The target is an AAA ATPase from Bifidobacterium, and the sequence used here may be just one domain of the protein.

Target sequence: MVHAPEIDGLSSMQKEYLLAMAQDDGPSSTGEIAKRLKRDAGYANVYRTQLIKEDVIYSPAWGQVDFKLPYMRNPIVTLHRR

The binder is a nanobody (VHH), numbered sequentially along its chain rather than by an antibody scheme.

Starting design: QVQLVEYGGGSVQAGGYLRLSCVASGSVSRILVTGWYRQAPGKERELVASISSGGITTYADSVKGRFTISRDNAKNTVYLQMNSLKPEDTAVYYCAAESLGEVIIEYWGQGTQVTVSS

In silico complex, binder last:
């Protein structure tokens, strides 16, 4: 899988947001992501917003996010998980 | 900015039907998800149903099979069809939207009363 340049250009916290989402097998609760990041909801919402604007994630339901492209759950997407 | 106005509330007998409408105006292209919440006296507000911009729907367990959420994009309107109404459905129903701005912002309507009599 070729990793996308837009993933490599994401900030450390944006990448941590995606890694927190990757723990789920489907859509993630935004409240649960904030808990996993150990951040308040407002702080986490900044990165949710940025990732939606960059079309990396979308909102399938109230208070939920999911990866726009299925391959983004791929271990290659989470390059710094080691 | 997004404005939401609810229509269609009222009083019905148990087993009856109502259809609520939520008309959106303003920056409607930025809406990510529209939902219906309800709040009965003395209770916490609860999510009843939601519909995403992509058409994905969700429902609270208490209304599955009885309520249907839908959208008419031409009218910027989200509907809640409420069938087989029960007294337990009595509440103020609020339309709400998550909208993409500098951050994601929640917008809320003023609410519409639904009363279901035995």
């Amino acid at each position: 899988m070729v990793h996308a340049p837009e993933i490599d250009g994401l900030s450390s916290m944006q990448k941590e947001y995606l890694l927190a989402m990757a723990q789920d097998d489907g859509p993630s609760s935004t409240g649960e992501i904030a808990k996993r990041l150990k951040r308040d909801a407002g702080y986490a919402n900044v990165y949710r917003t940025q990732l939606i604007k960059e079309d990396v994630i979308y909102s399938p339901a109230w208070g939920q996010v999911d990866f726009k492209l299925p391959y983004m759950r791929n271990p290659i997407v989470t390059l710094h998980r080691r | 900015q997004v404005q939401l106005v609810e229509y269609g509330g009222g009083s019905v007998q148990a087993g009856g039907y109502l259809r609520l409408s939520c008309v959106a105006s303003g920056s409607v292209s930025r809406i990510l998800v529209t939902g219906w919440y309800r709040q009965a006296p003395g209770k916490e507000r609860e999510l009843v149903a939601s519909i995403s911009s992509g058409g994905i729907t969700t429902y609270a367990d208490s209304v599955k099979g009885r309520f249907t959420i839908s959208r008419d994009n031409a009218k910027n309107t989200v509907y809640l069809q409420m069938n087989s109404l029960k007294p337990e459905d009595t509440a103020v129903y609020y339309c709400a939207a998550e909208s993409l701005g500098e951050v994601i912002i929640e917008y809320w309507g003023q609410g519409t009363q639904v009363t279901v009599s035995s």

The site on the target has a helical part (Asn45, Val46, Arg48, Thr49, Ile52 and Lys53) and a loop running from Tyr58 to Gly63. Every structure and outcome below comes from prediction, and none from a binding measurement. Each step makes one edit to the parent, the best design so far, and is judged against it.

## Step 1: A97M

A97M, in CDR3, is expected to reduce affinity. Like the alanine, methionine only grazes the target's Trp62, while neighbouring binder residue Glu98 loses its hydrogen bond to the target's Gly63 backbone. The longer side chain may disturb the base of CDR3.

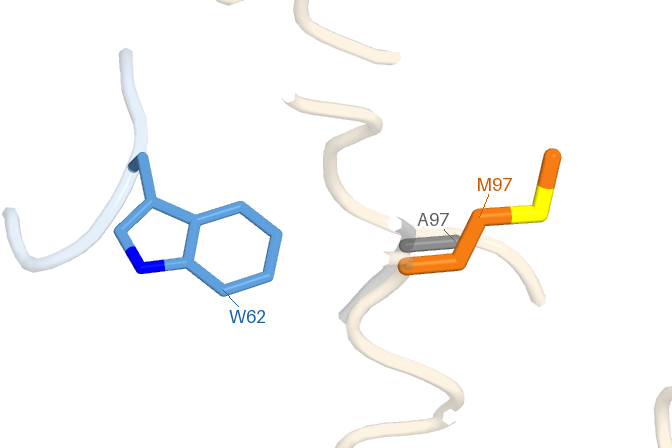
A97M near the target's Trp62, with the old side chain gray, the new one orange and target residues blue. In every panel, a dashed line is a polar contact in that particular model; the discussion ignores those that don't recur across predictions.

## Step 2: T58S

With T58S, in CDR2, the modelled interface improves. Either residue makes only marginal contact with the target's Ala61, so the benefit seems indirect. Binder Ser50 gains a hydrogen bond to the target's Trp62 backbone, and binder Ile56 now packs against the target's Tyr58. Removing a methyl group may let CDR2 settle against the loop. This design becomes the parent.

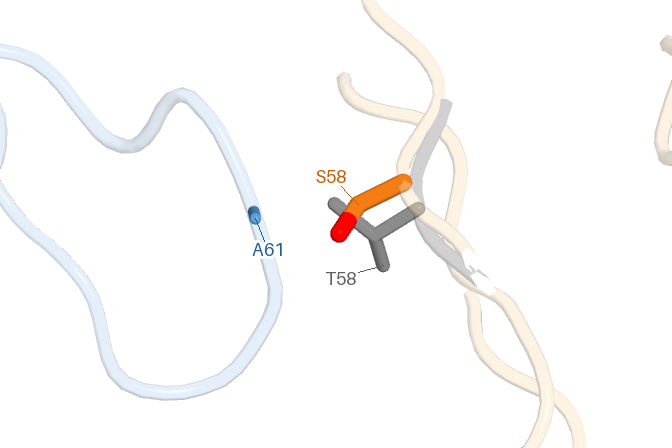
T58S beside the target's Ala61.

## Step 3: S52L

S52L brings a large predicted loss. In the parent, this CDR2 serine rests against the target's Pro60; with leucine, no reliable binding pose emerges. A close fit against a rigid proline probably leaves little room for a bigger side chain.

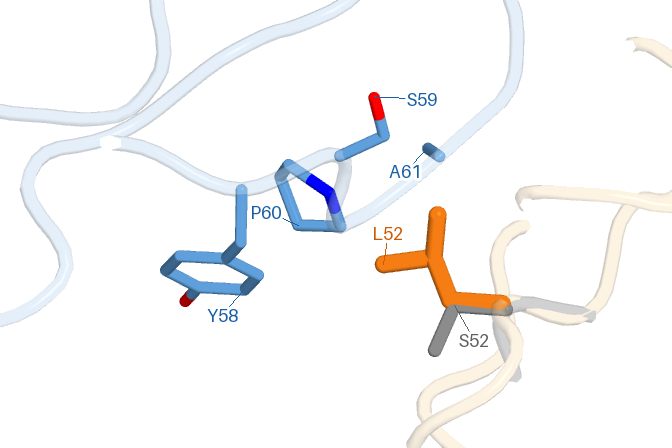
S52L laid onto the parent's pose, with the target's Tyr58, Ser59, Pro60 and Ala61.

## Step 4: I104D

The I104D variant is predicted to bind far worse. Ile104, in CDR3, lies against the target's Arg48 and Thr49, and its backbone hydrogen-bonds to Asn45 and Thr49. With aspartate, the complex cannot be modelled with confidence. An acid near an arginine may look attractive, but this position appears to need nonpolar bulk against the helix.

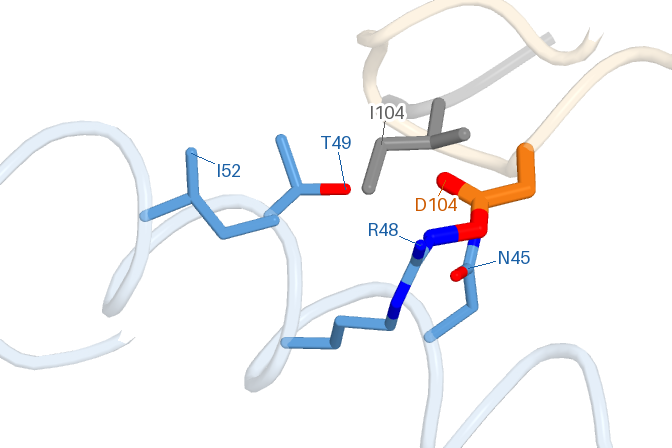
I104D with the target's Asn45, Arg48, Thr49 and Ile52.

## Step 5: S53K

S53K leaves predicted affinity about the same. Neither serine nor lysine at this CDR2 position keeps a steady contact with the target, which probably explains why the added charge is tolerated. Binder Ile104 stops packing on the target's Thr49, at no evident cost. The parent keeps serine.

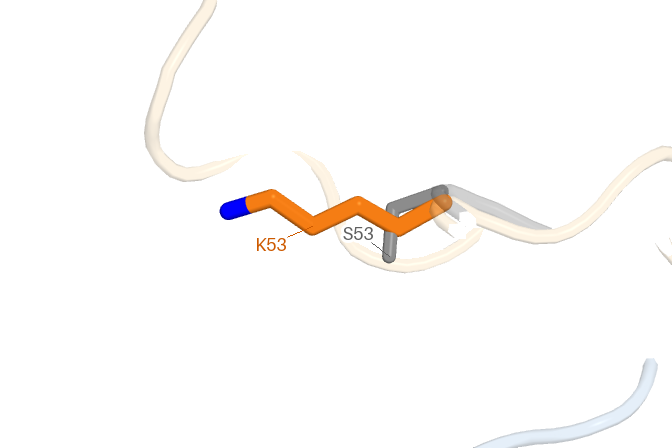
S53K, with no target residue close enough to be drawn.

## Step 6: S50G

The modelled interface deteriorates sharply with S50G. Glycine removes the CDR2 hydroxyl that can hydrogen-bond to the target's Trp62 backbone, and the variant has no dependable pose. The missing bond may not be the whole reason, since the starting design docks without it; glycine may also loosen the binder's strand.

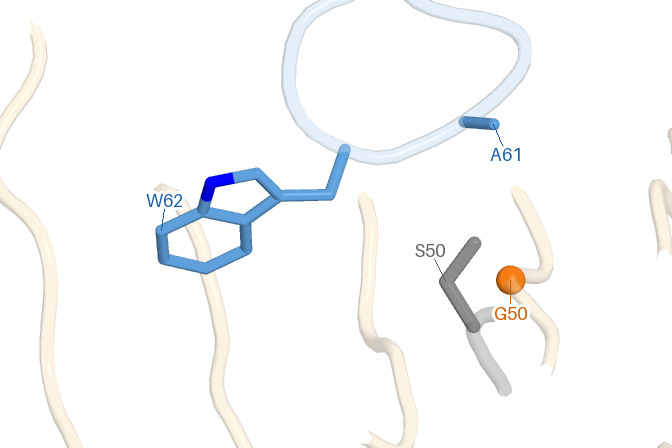
S50G beside the target's Ala61 and Trp62.

## Step 7: R30L

R30L, in CDR1, gives neither a predicted gain nor a loss. Arginine just brushes the target's Lys53, and leucine makes no lasting contact. Removing a positive charge near a lysine might seem useful, but the position looks too peripheral to matter. The edit is not kept.

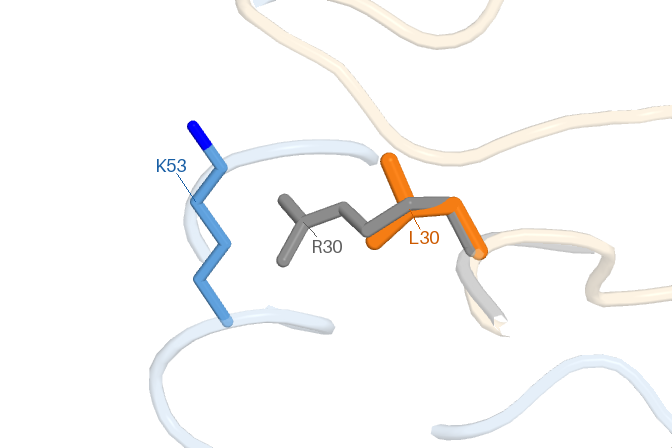
R30L near the target's Lys53.

## Step 8: L32F

L32F is expected to reduce affinity greatly. Leucine in CDR1 packs against the target's Ile52; phenylalanine keeps that contact and also reaches Ser59. However, binder Val33 comes away from the target's Ser59 and Ala61, and binder Ser52 from Pro60. The ring seems to prop the surfaces apart, so one residue's new contact costs others theirs.

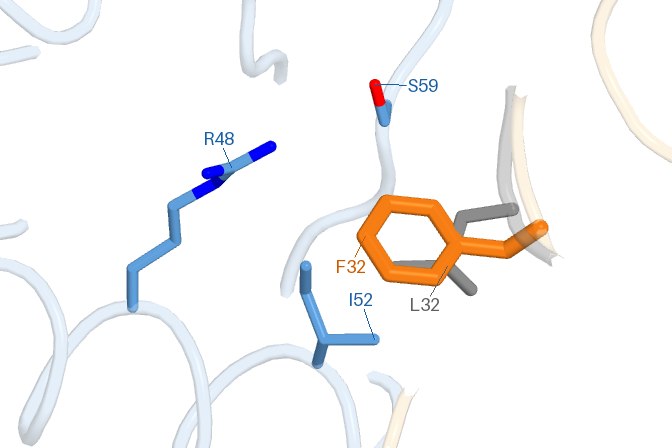
L32F with the target's Arg48, Ile52 and Ser59.

## Step 9: G101Q

The G101Q variant is predicted to bind about as well as the parent. This CDR3 position hydrogen-bonds to the target's Lys53 through its backbone, which glutamine does just as glycine did. Binder Ile56 loses touch with the target's Tyr58 without apparent penalty. The parent is unchanged.

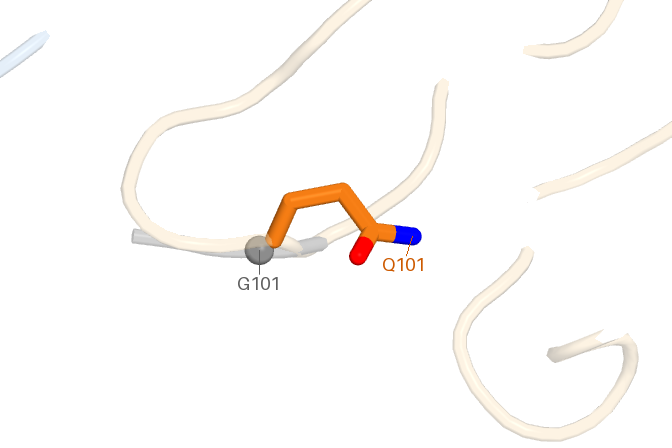
G101Q, with no target residue near enough to show.

## Step 10: S50H

S50H causes a large predicted loss. The serine's hydrogen bond to the target's Trp62 backbone gives way to a complex with no trustworthy pose. Histidine can form hydrogen bonds too, but its ring is probably too bulky here. Taken with glycine, this suggests a need for a small side chain, perhaps specifically a hydroxyl.

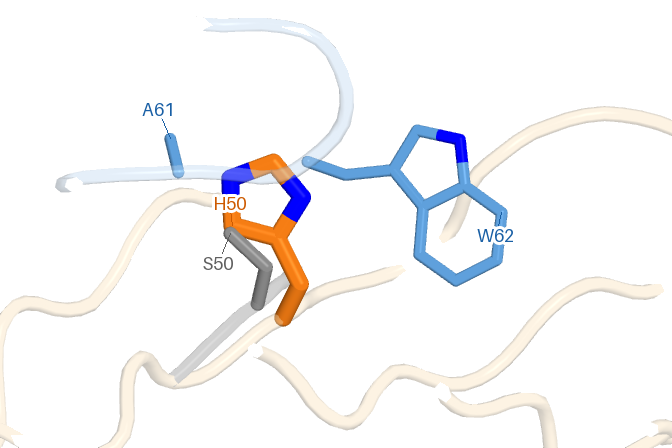
S50H next to the target's Ala61 and Trp62.

## Step 11: S52Y

With S52Y, the binder is predicted to bind much worse. Aromatic rings often stack well on proline, yet replacing the serine that touches the target's Pro60 leaves no convincing pose. Leucine and tyrosine differ in chemistry but are both larger than serine, so crowding is the likeliest explanation.

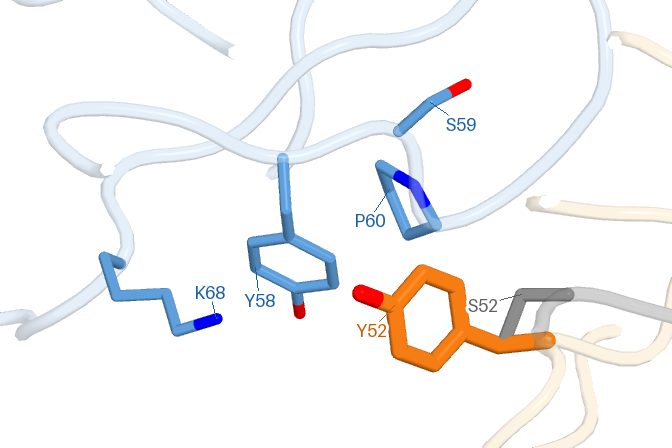
S52Y with the target's Tyr58, Ser59, Pro60 and Lys68.

## Step 12: G101I

G101I makes the modelled interface deteriorate severely. The backbone hydrogen bond to the target's Lys53 shrinks to a faint contact, and binder Leu100 shifts from the target's Ile52 to Thr49. Since glutamine is tolerated, size alone is an unlikely cause. Isoleucine branches at its beta carbon, which may restrict the backbone shape this loop needs.

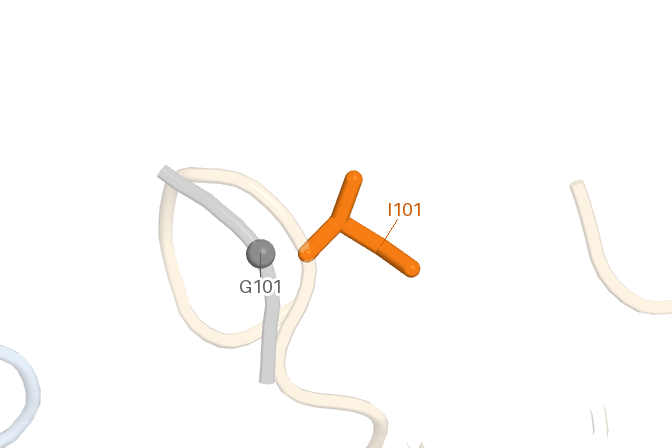
G101I, with no target residue within drawing range.

## Step 13: V33T

V33T is expected to reduce affinity substantially. Threonine touches the same target residues as the CDR1 valine (Ser59, Ala61 and Trp62), and binder Trp108 even gains a contact with Trp62. The contacts therefore do not explain the result. One possibility is that swapping a methyl for a hydroxyl buries a polar group without a partner.

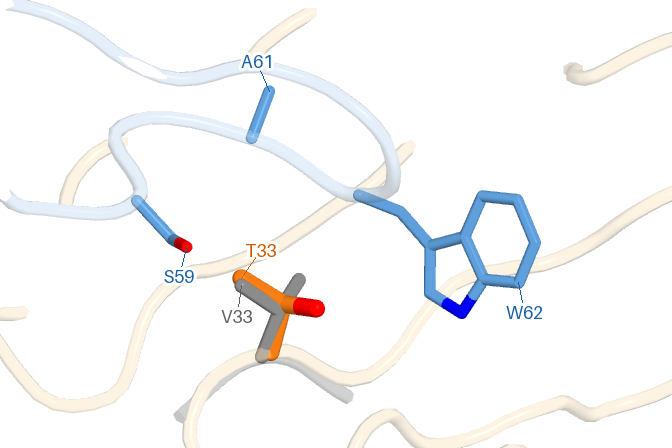
V33T against the target's Ser59, Ala61 and Trp62.

## Step 14: E106M

A large predicted loss follows E106M, in CDR3. Methionine packs against the target's Trp62 as glutamate does, but two hydrogen bonds to the target's backbone disappear: binder Ser50 to Trp62, and binder Glu98 to Gly63. The glutamate may help hold the surrounding residues in position.

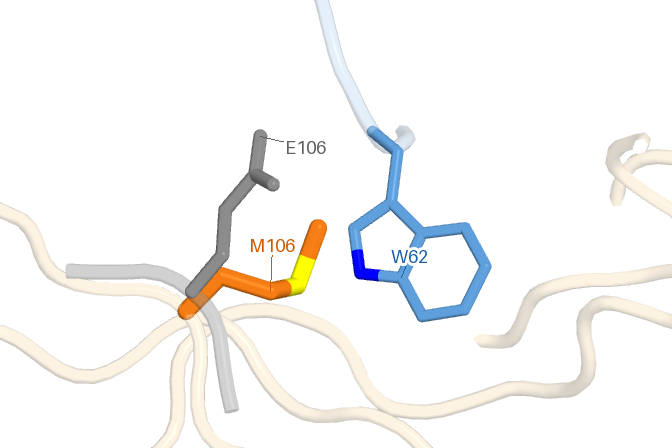
E106M beside the target's Trp62.

## Step 15: G35A

G35A, in CDR1, is expected to enhance affinity. Glycine hardly reaches the target's Trp62, whereas alanine packs against it, and the binder's framework Trp108 joins in. Binder Ile56 gives up its contact with the target's Tyr58. The added methyl probably fills a small gap beside the indole ring. This design, carrying T58S and G35A, becomes the parent.

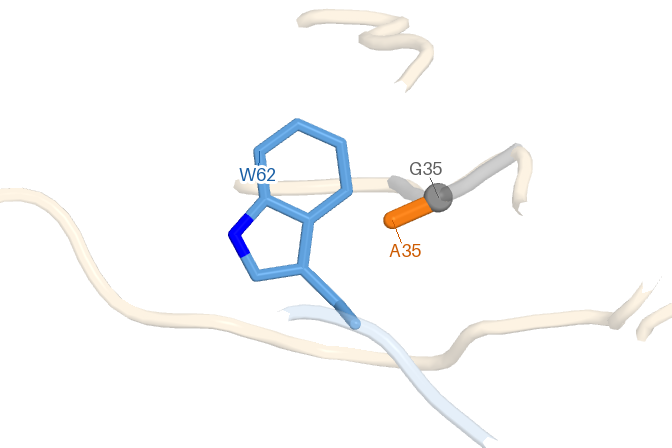
G35A next to the target's Trp62.

## Step 16: E106L

The E106L variant is predicted to bind worse. Leucine still lies against the target's Trp62, but binder Glu98 again loses its bond to the Gly63 backbone. Binder Val33 also leaves the target's Ser59, and binder Trp108 leaves Trp62. Two nonpolar replacements now break the same hydrogen bond, suggesting that glutamate's polar end helps organize this edge of the interface.

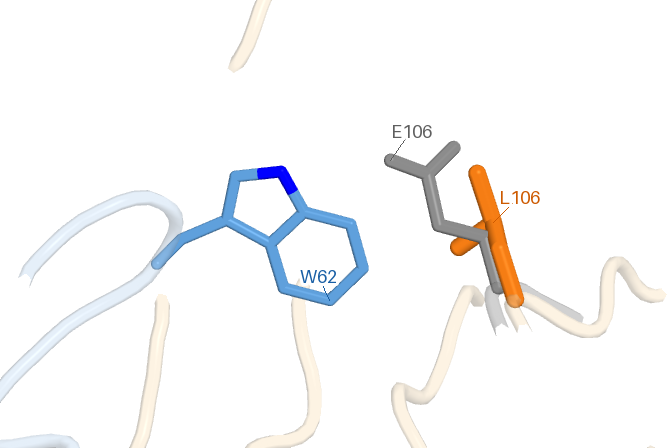
E106L against the target's Trp62.

## Step 17: E98Y

E98Y produces a steep predicted loss. This CDR3 glutamate ties both parts of the site together: it forms a salt bridge with the target's Arg48, packs against Trp62 and hydrogen-bonds to the Gly63 backbone. Tyrosine yields no credible pose, plausibly because it removes the charge and adds a bulky ring.

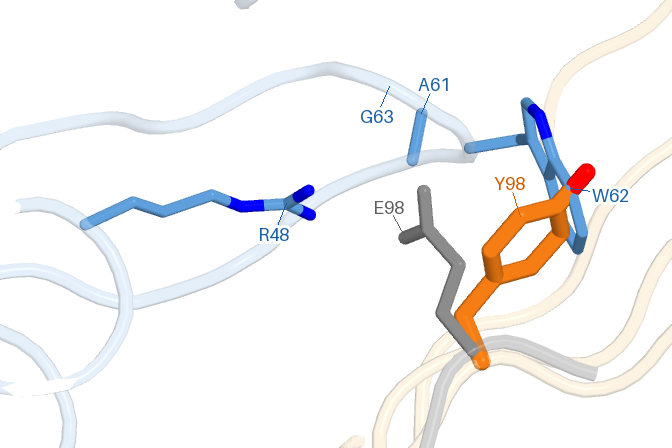
E98Y laid onto the parent's pose, with the target's Arg48, Ala61, Trp62 and Gly63.

## Step 18: G101S

G101S has essentially no effect on the modelled interface. Serine preserves the backbone hydrogen bond to the target's Lys53. Like glutamine, it is unbranched at the beta carbon, which fits the reading that backbone shape matters here. The parent keeps glycine.

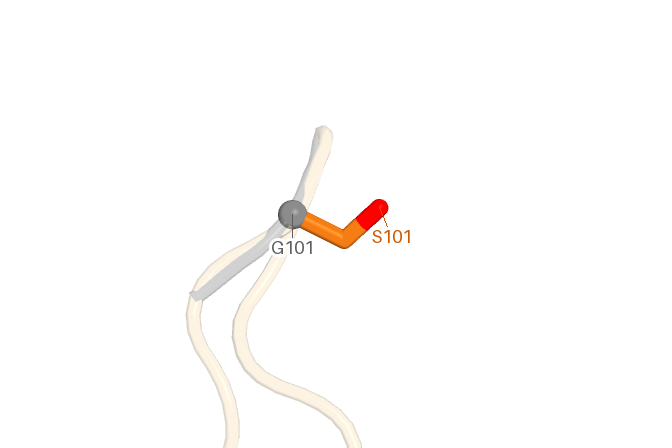
G101S, with no target residue close enough to appear.

## Step 19: A97V

Predicted affinity holds steady with A97V. Valine, like alanine, makes only glancing contact with the target's Trp62, and Glu98 of the binder keeps its bond to Gly63. The position seems to accept a compact side chain more readily than the longer methionine. The edit is not carried forward.

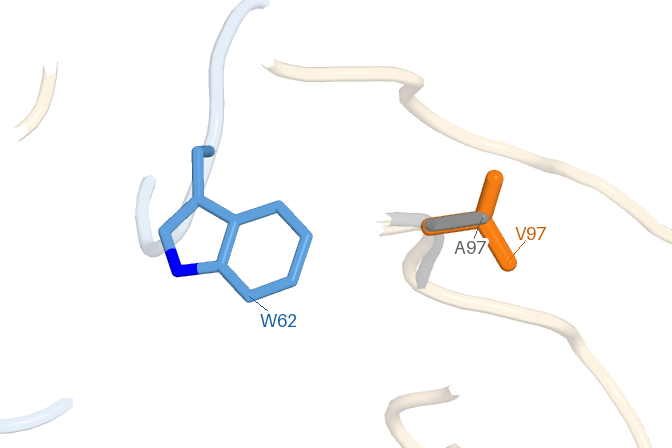
A97V near the target's Trp62.

## What the target asks of a binder

The best design is the one from step 15. With just T58S and G35A, it is predicted to bind far better than the starting design, and its interface is modelled with confidence.

Final design: QVQLVEYGGGSVQAGGYLRLSCVASGSVSRILVTAWYRQAPGKERELVASISSGGITSYADSVKGRFTISRDNAKNTVYLQMNSLKPEDTAVYYCAAESLGEVIIEYWGQGTQVTVSS

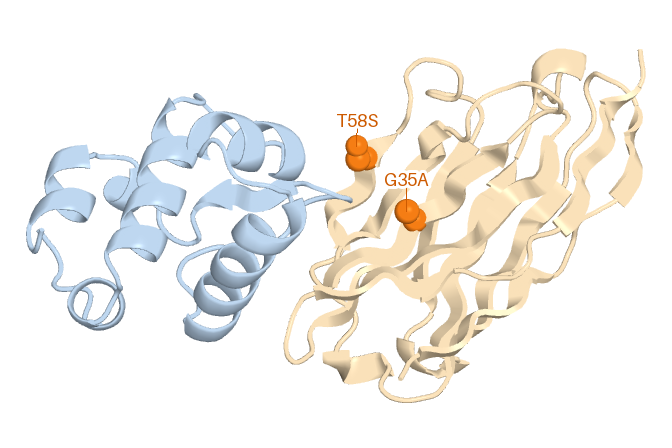
The final complex, with the target pale blue, the binder pale orange and the side chains that differ from the start as orange spheres.

The predictions favor a close-fitting pocket around the target's Trp62, lined by binder Val33, Ala35, Tyr37, Leu47, Ala96, Glu98, Glu106 and Trp108, with Tyr37 also supplying a hydrogen bond. They prefer nonpolar valine at 33, alanine over glycine at 35, and glutamate at both 98 and 106, with Glu98 pairing with the target's Arg48. In CDR2 they favor small serines at 50, 52 and 58, with Ser52 and Ile56 resting on the target's Pro60.

Along the helix, the favored arrangement has aliphatic side chains at binder positions 32, 100 and 104, and backbone hydrogen bonds from 101 and 104. Glycine, serine or glutamine serves at 101, while 30 and 53 tolerate the replacements tried.

The predictions argue against extra bulk at 32, 50 and 52, a long side chain at 97, glycine at 50, isoleucine at 101, polar replacements at 33 and 104, and the loss of either interface glutamate. Overall, they favor methyl-sized adjustments that leave the existing fit intact.